A phenylalanine sits at the very end of the target chain, offering an aromatic ring at one edge of a mostly helical binding site. The target is a Retrotransposon Copia-like N-terminal domain-containing protein from the NPAAA clade, possibly just one domain of it. Every structure and binding effect here is inferred by computation, not observed.

Target sequence: MTRNANAGAIAPPAPPPQDPSQIPENIYYVHPFDGPSSVSVSPVLTHSNYHDWARSMRRALGAKNKFDFVDGTIPVPIPFDPSYKAWSRCNMLVHSWIMNSVKESIAQSIIYLYYSF

Starting binder, an 88-residue minibinder: DPYSVILMLAQIIFNAIVKKAESKEEAKKEVAKQLEDYARRQGEITDNQKKVIQVILKALEKLLEEKPGQKVTRLDTLSILLVQLANN

Here is the predicted structure of the unmutated complex.
Amino acid sequence: MTRNANAGAIAPPAPPPQDPSQIPENIYYVHPFDGPSSVSVSPVLTHSNYHDWARSMRRALGAKNKFDFVDGTIPVPIPFDPSYKAWSRCNMLVHSWIMNSVKESIAQSIIYLYYSF
Amino acid sequence: DPYSVILMLAQIIFNAIVKKAESKEEAKKEVAKQLEDYARRQGEITDNQKKVIQVILKALEKLLEEKPGQKVTRLDTLSILLVQLANN
Repeated sequence: MTRNANAGAIAPPAPPPQDPSQIPENIYYVHPFDGPSSVSVSPVLTHSNYHDWARSMRRALGAKNKFDFVDGTIPVPIPFDPSYKAWSRCNMLVHSWIMNSVKESIAQSIIYLYYSF
Repeated sequence: DPYSVILMLAQIIFNAIVKKAESKEEAKKEVAKQLEDYARRQGEITDNQKKVIQVILKALEKLLEEKPGQKVTRLDTLSILLVQLANN
């Protein structure tokens, strides 16, 4: 009867799964040369250039396939989701790149907002 | 993470612009309600939070005054929010 398991039909073990974030087409991929300081937009955000700055930042993030992290199309994984660490790394890189691209007085206001709200 | 708070606030503003109610006044009321609700999750609304809410509403006003036909993006919203915060 078929309940006697046929051990000869078991396929070999699959190789260990690769981290999907190491595949260049993955939404969480980070190029090896990218880090917190690798992107900045010039001129930095000031009181008078916000439209031009937004266009330049969009291009910079698009070139790194990271625009989706600011346009609301990537859901935040729950902390126990296996993708959470990969998401968090990308999110922190994008934050660093934006912080590199704003005038220091604006960066100080972000810190003020955090402690206020 | 301070930046996560800024992104959340910018998202609230952006959603109000995209889903724009029948009037500018309705959009402002909806955003004010969302911000007050968020602030109350953390306790009673503080004077600093009230000031920040007013800065956010000024950013929304500027975005609502943009020329017709000009598409407002999430980065536009973020940039105006950051500028308004620096002014206050």

The binder's first helix lies against the target's His95, Ile98, Ile110 and Leu113, and its middle helices meet Phe117. Its fourth helix runs from the target's Phe67 and Val70 past Tyr50 to Ile106. Each step mutates the binder and is compared with the incumbent, the best design so far.

Checked in silico, V5L looks like a binder upgrade. In the first helix, Val5 only grazes the target's Leu113-to-Phe117 end, whereas the longer leucine rests against Leu113, Tyr114 and Phe117. It probably buries more of this hydrophobic patch, and it is carried forward.

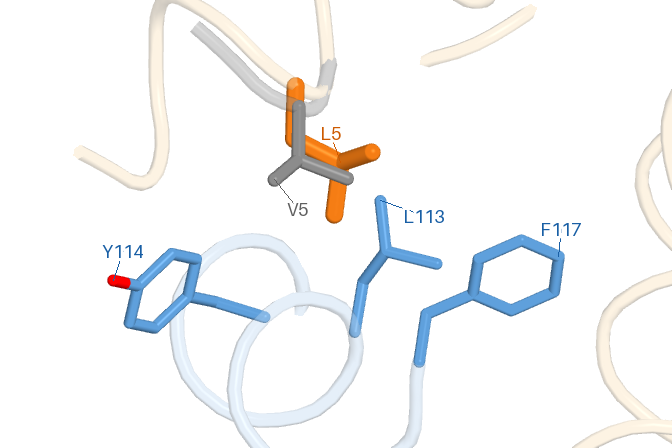
V5L beside the target's Leu113, Tyr114 and Phe117, with the old side chain gray, the new one orange and target residues blue. These views use one predicted model apiece and draw its polar contacts as dashes; the discussion ignores those that don't recur across predictions.

Taken as a set, L5F+R74N+L75M appears binding-neutral in the model. The binder's Phe5 keeps leucine's partners, and its Asn74 preserves arginine's hydrogen bond to the backbone of the target's Asp71. Methionine at 75 trades the target's Arg58 for Trp53. These are largely like-for-like exchanges, and the incumbent stays.

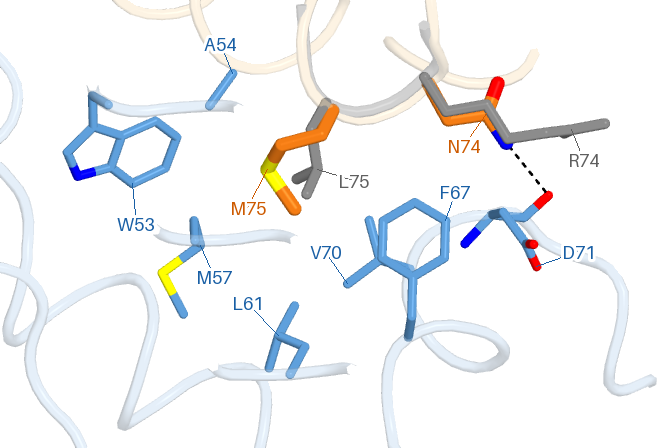
L75M and R74N near the target's Trp53, Met57, Phe67 and Asp71.

For the S79M variant, predicted affinity declines. Ser79, in the fourth helix, nestles against the target's Leu45, Tyr50 and Trp53 and hydrogen-bonds to the Tyr50 backbone. Methionine loses that bond and Leu45, while the binder's Glu66 loses its bond to the target's His51. The space may be too tight for a long side chain, and serine stays.

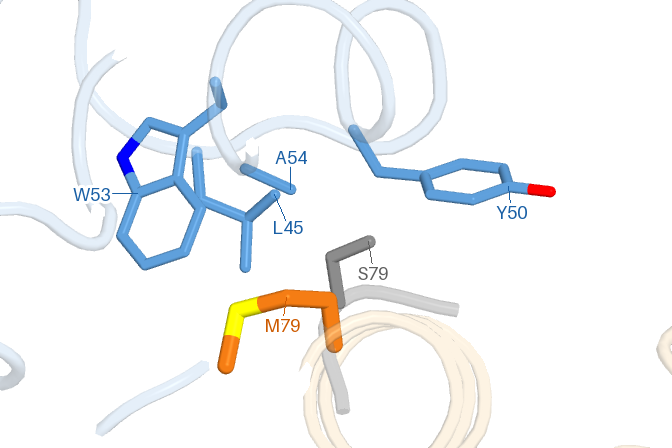
S79M among the target's Leu45, Tyr50, Trp53 and Ala54.

If we introduce R74P+S79G, we expect tighter binding. Proline gives up arginine's hydrogen bond but lies against the target's Phe67 and Asp71. Glycine sheds serine's bond and makes little contact, yet the binder's Leu75 now reaches the target's Trp53. The helix may be seating more snugly, though neither mutation can be credited alone. Both enter the incumbent.

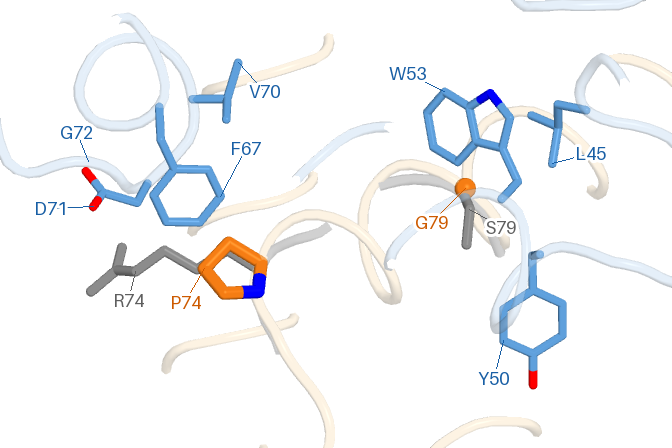
S79G and R74P with the target's Tyr50, Trp53, Phe67 and Asp71.

Run through the model, L9I+G79V+A86N looks like a downgrade and is dropped. Isoleucine at 9 keeps the target's Leu113, and asparagine at 86 adds hydrogen bonds to its His47, Ser105 and Ile106 backbone. Valine puts bulk back against its Tyr50 and Trp53. Crowding at binder position 79 would fit the methionine result, although the cause is not isolated.

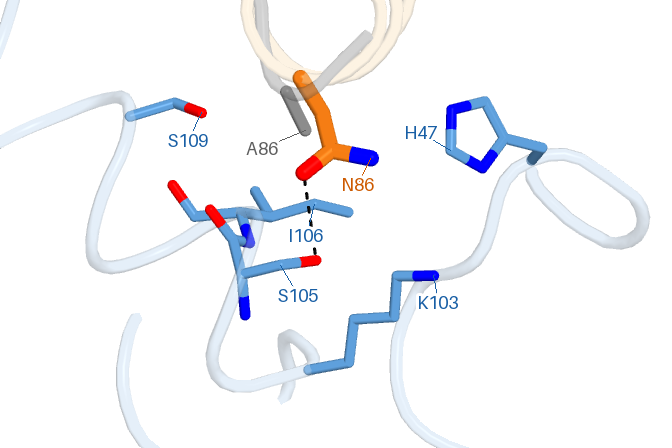
A86N near the target's His47, Ser105 and Ile106.

Taken together, V52F+L63I+E66Q is predicted to disfavor binding. In the third helix, phenylalanine at 52 gains the target's Tyr112 and Ser116 but leaves Phe117, and position 63 loses its faint touch on Tyr50. Glutamine at 66 forfeits glutamate's hydrogen bonds to the target's Tyr50 and His51, a plausible cost. None is kept.

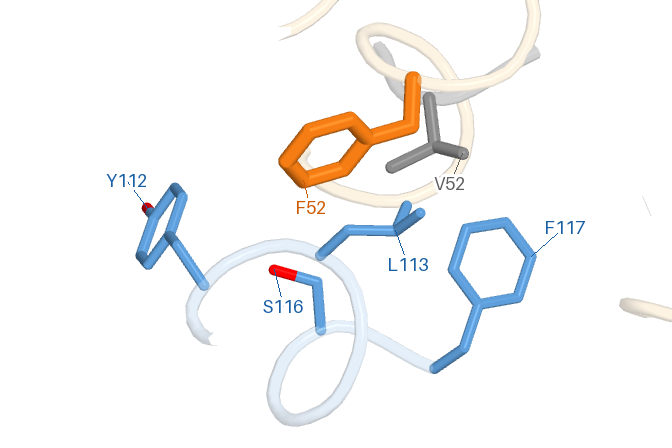
V52F beside the target's Tyr112, Leu113, Ser116 and Phe117.

For the D1E+T73I variant, predicted affinity falls sharply, and the model cannot place the binder with confidence. Both positions are in loops: Asp1 only brushes the target's Asn91, His95 and Tyr114, and Thr73 its Ala54. Such light contacts do not explain the drop. The incumbent stands.

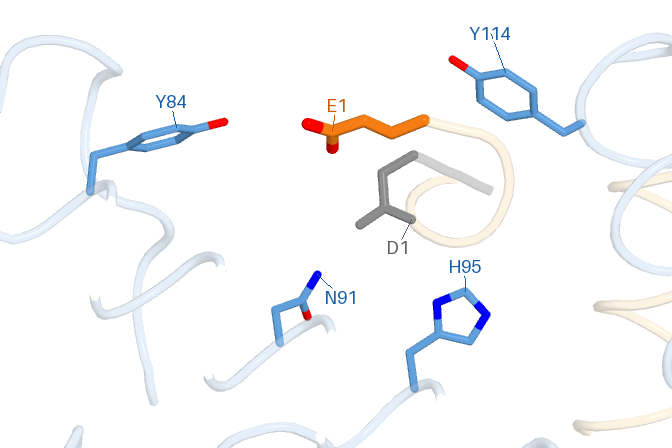
D1E, with the variant laid onto the earlier design's pose, near the target's Asn91, His95 and Tyr114.

With L7F+L9F+F14Y, we expect to see tighter binding. Binder position 7 moves from the target's Val70 to His95 and Ile98, while position 9 adds Phe117 to its Leu113 contact. Tyrosine at 14 just skims the target's Asp71. The two new rings on the first helix plausibly cover more nonpolar surface, and all three mutations are carried forward.

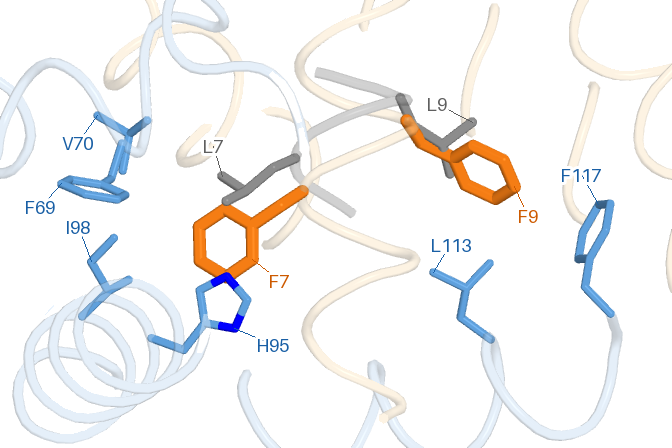
L7F and L9F with the target's His95, Ile98, Leu113 and Phe117.

Tested computationally, Y38K looks like a wash. Lysine in the second helix leans on the target's Phe117 as tyrosine does, presumably through its hydrocarbon stem. A ring seems unnecessary here, but the incumbent retains Tyr38.

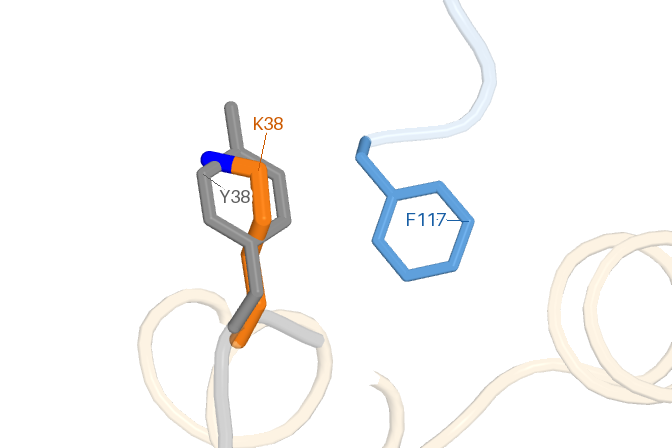
Y38K next to the target's Phe117.

Taken on its own, V55I is predicted to be binding-neutral. Neither side chain at this third-helix position makes lasting contact with the target, so the extra carbon has little to offer. Valine stays.

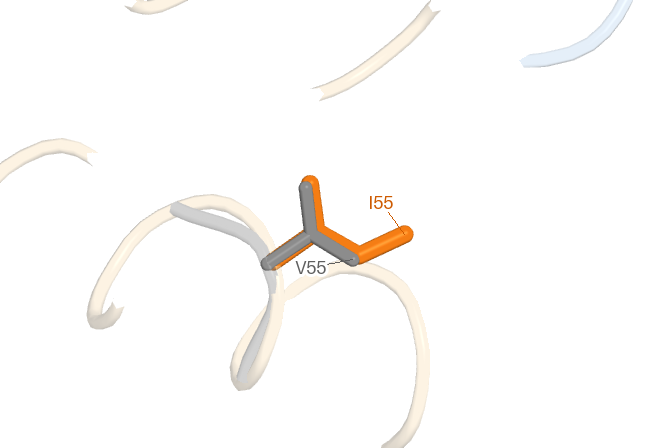
V55I, with no target residue close enough to be drawn.

For the E22G+N48D+L82F variant, modelled affinity holds steady. Loop position 22 is off the interface, and position 48 remains marginal, near the target's Ser116. In the fourth helix, Leu82 touches the target's Leu45 and Ile110, and phenylalanine adds Ile98, Met99, Val102 and Ile106. A few contacts elsewhere slip, and the fuller pocket brings no net gain, so the incumbent is unchanged.

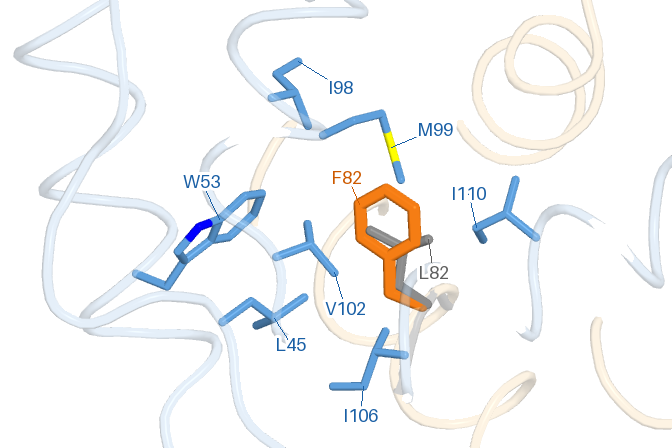
L82F among the target's Leu45, Ile98, Met99, Val102, Ile106 and Ile110.

If we introduce Q11N+E66S+V83M, the prediction is looser binding. The shorter side chains at 11 and 66 lose hydrogen bonds to the target's Gly72 backbone and to its Tyr50 and His51, respectively. Methionine at 83 keeps the target's His47 but swaps Leu45 for Ser48 and Tyr50. The lost polar anchors are plausible culprits, and the set is dropped.

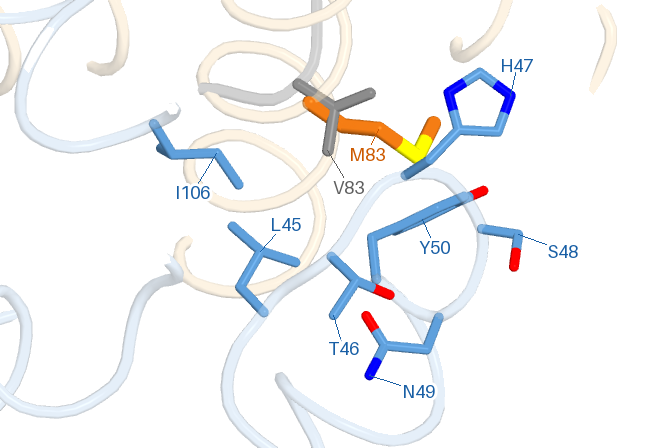
V83M near the target's Leu45, His47, Ser48 and Tyr50.

Checked in silico, F7Y+Q42N+L82Y looks like a downgrade. Tyrosine at 7 keeps the target's His95 and Ile98 and adds Val70, but asparagine at 42 loses glutamine's hydrogen bond to its Phe117 backbone. Tyrosine at 82 brings a hydroxyl among the target's Leu45, Met99, Val102, Ile106 and Ile110, where burying a polar group could be costly. The incumbent stays.

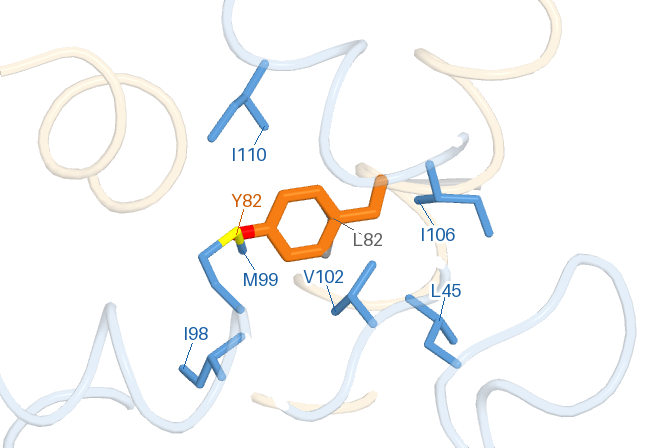
L82Y among the target's Leu45, Met99, Val102, Ile106 and Ile110.

As a group, Y3V+F9L+E66D appears binding-neutral in the model and is not adopted. Valine at 3 loses the target's Ile110, and leucine at 9 loses Phe117 and loosens on Leu113. Aspartate at 66 still hydrogen-bonds to the target's Tyr50, though not His51. New contacts from the binder's Leu5, Val52 and Leu85 may compensate.

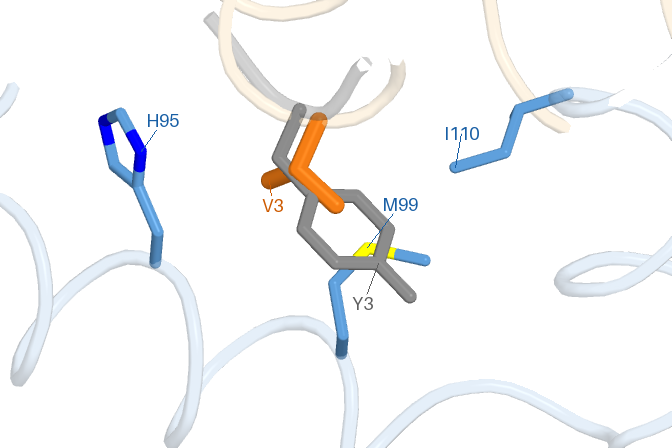
Y3V beside the target's His95, Met99 and Ile110.

For the N48D+L82F variant, predicted affinity improves, and both mutations are carried forward. The binder's Asp48 hardly engages the target, while its Phe82 again fills the hydrophobic pocket, making the ring the likelier contributor. The binder's Tyr3 also gains the target's Ala107 and Ile111. This pair is neutral when E22G accompanies it, so that glycine may carry a cost the contacts do not reveal.

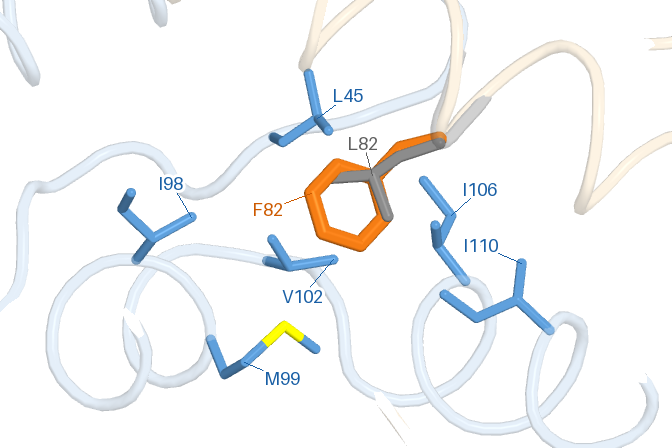
L82F with the target's Leu45, Ile98, Met99, Val102, Ile106 and Ile110.

If we introduce Q11D+E26A, we expect looser binding. Position 26, in the second helix, is off the interface, and position 11 stays at its fringe near the target's Val70. Aspartate might be repelled by the target's nearby Asp71, and the binder's Gln42 loses its backbone bond to the target's Phe117. The cause is uncertain, and neither mutation is kept.

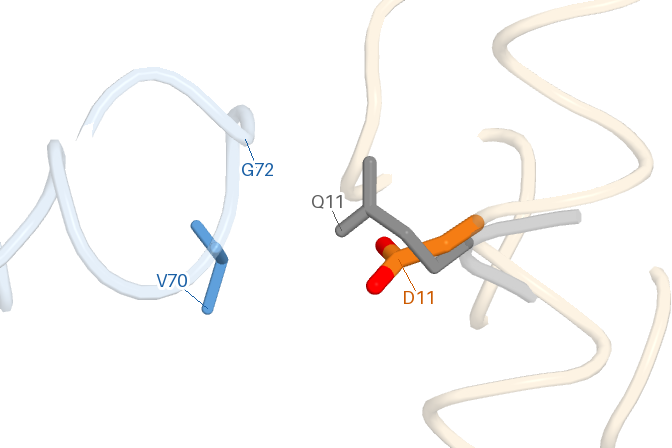
Q11D near the target's Val70 and Gly72.

The best design overall therefore carries V5L+L7F+L9F+F14Y+N48D+R74P+S79G+L82F. It has a confidently modelled interface and is predicted to bind far better than the start.

Final sequence: DPYSLIFMFAQIIYNAIVKKAESKEEAKKEVAKQLEDYARRQGEITDDQKKVIQVILKALEKLLEEKPGQKVTPLDTLGILFVQLANN

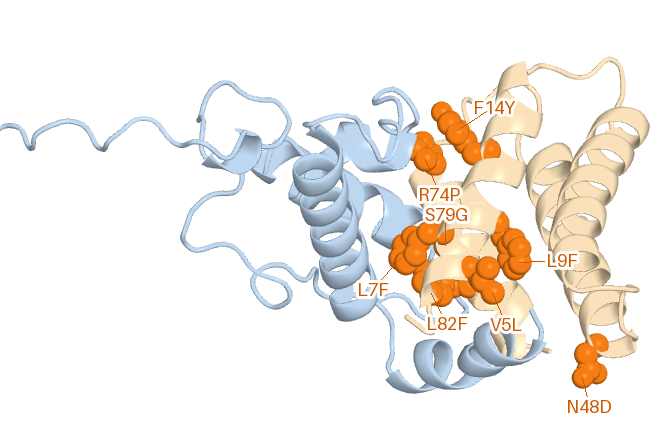
The whole final complex, with the target pale blue, the binder pale orange and side chains that differ from the start as orange spheres.

The predictions favor hydrophobic coverage of three target regions. Leu113 and Phe117 take leucine or phenylalanine at binder position 5, supported by positions 9, 38 and 52. The surface around the target's Ile98, Met99 and Ile110 suits aromatic rings at binder positions 3, 7 and 82, with phenylalanine the favored choice at the last two. The patch around its Met57, Phe67 and Val70 takes the binder's Leu75, flanked by Pro74.

Around these regions, the predictions favor an acidic side chain at binder position 66 for the target's Tyr50 and His51, Gln42 for its Phe117 backbone, and a very small residue at 79. They disfavor bulk at 79 and, less certainly because the mutations come in groups, a hydroxyl in the pocket at 82, shorter side chains at 11 and 42, and the D1E+T73I pair.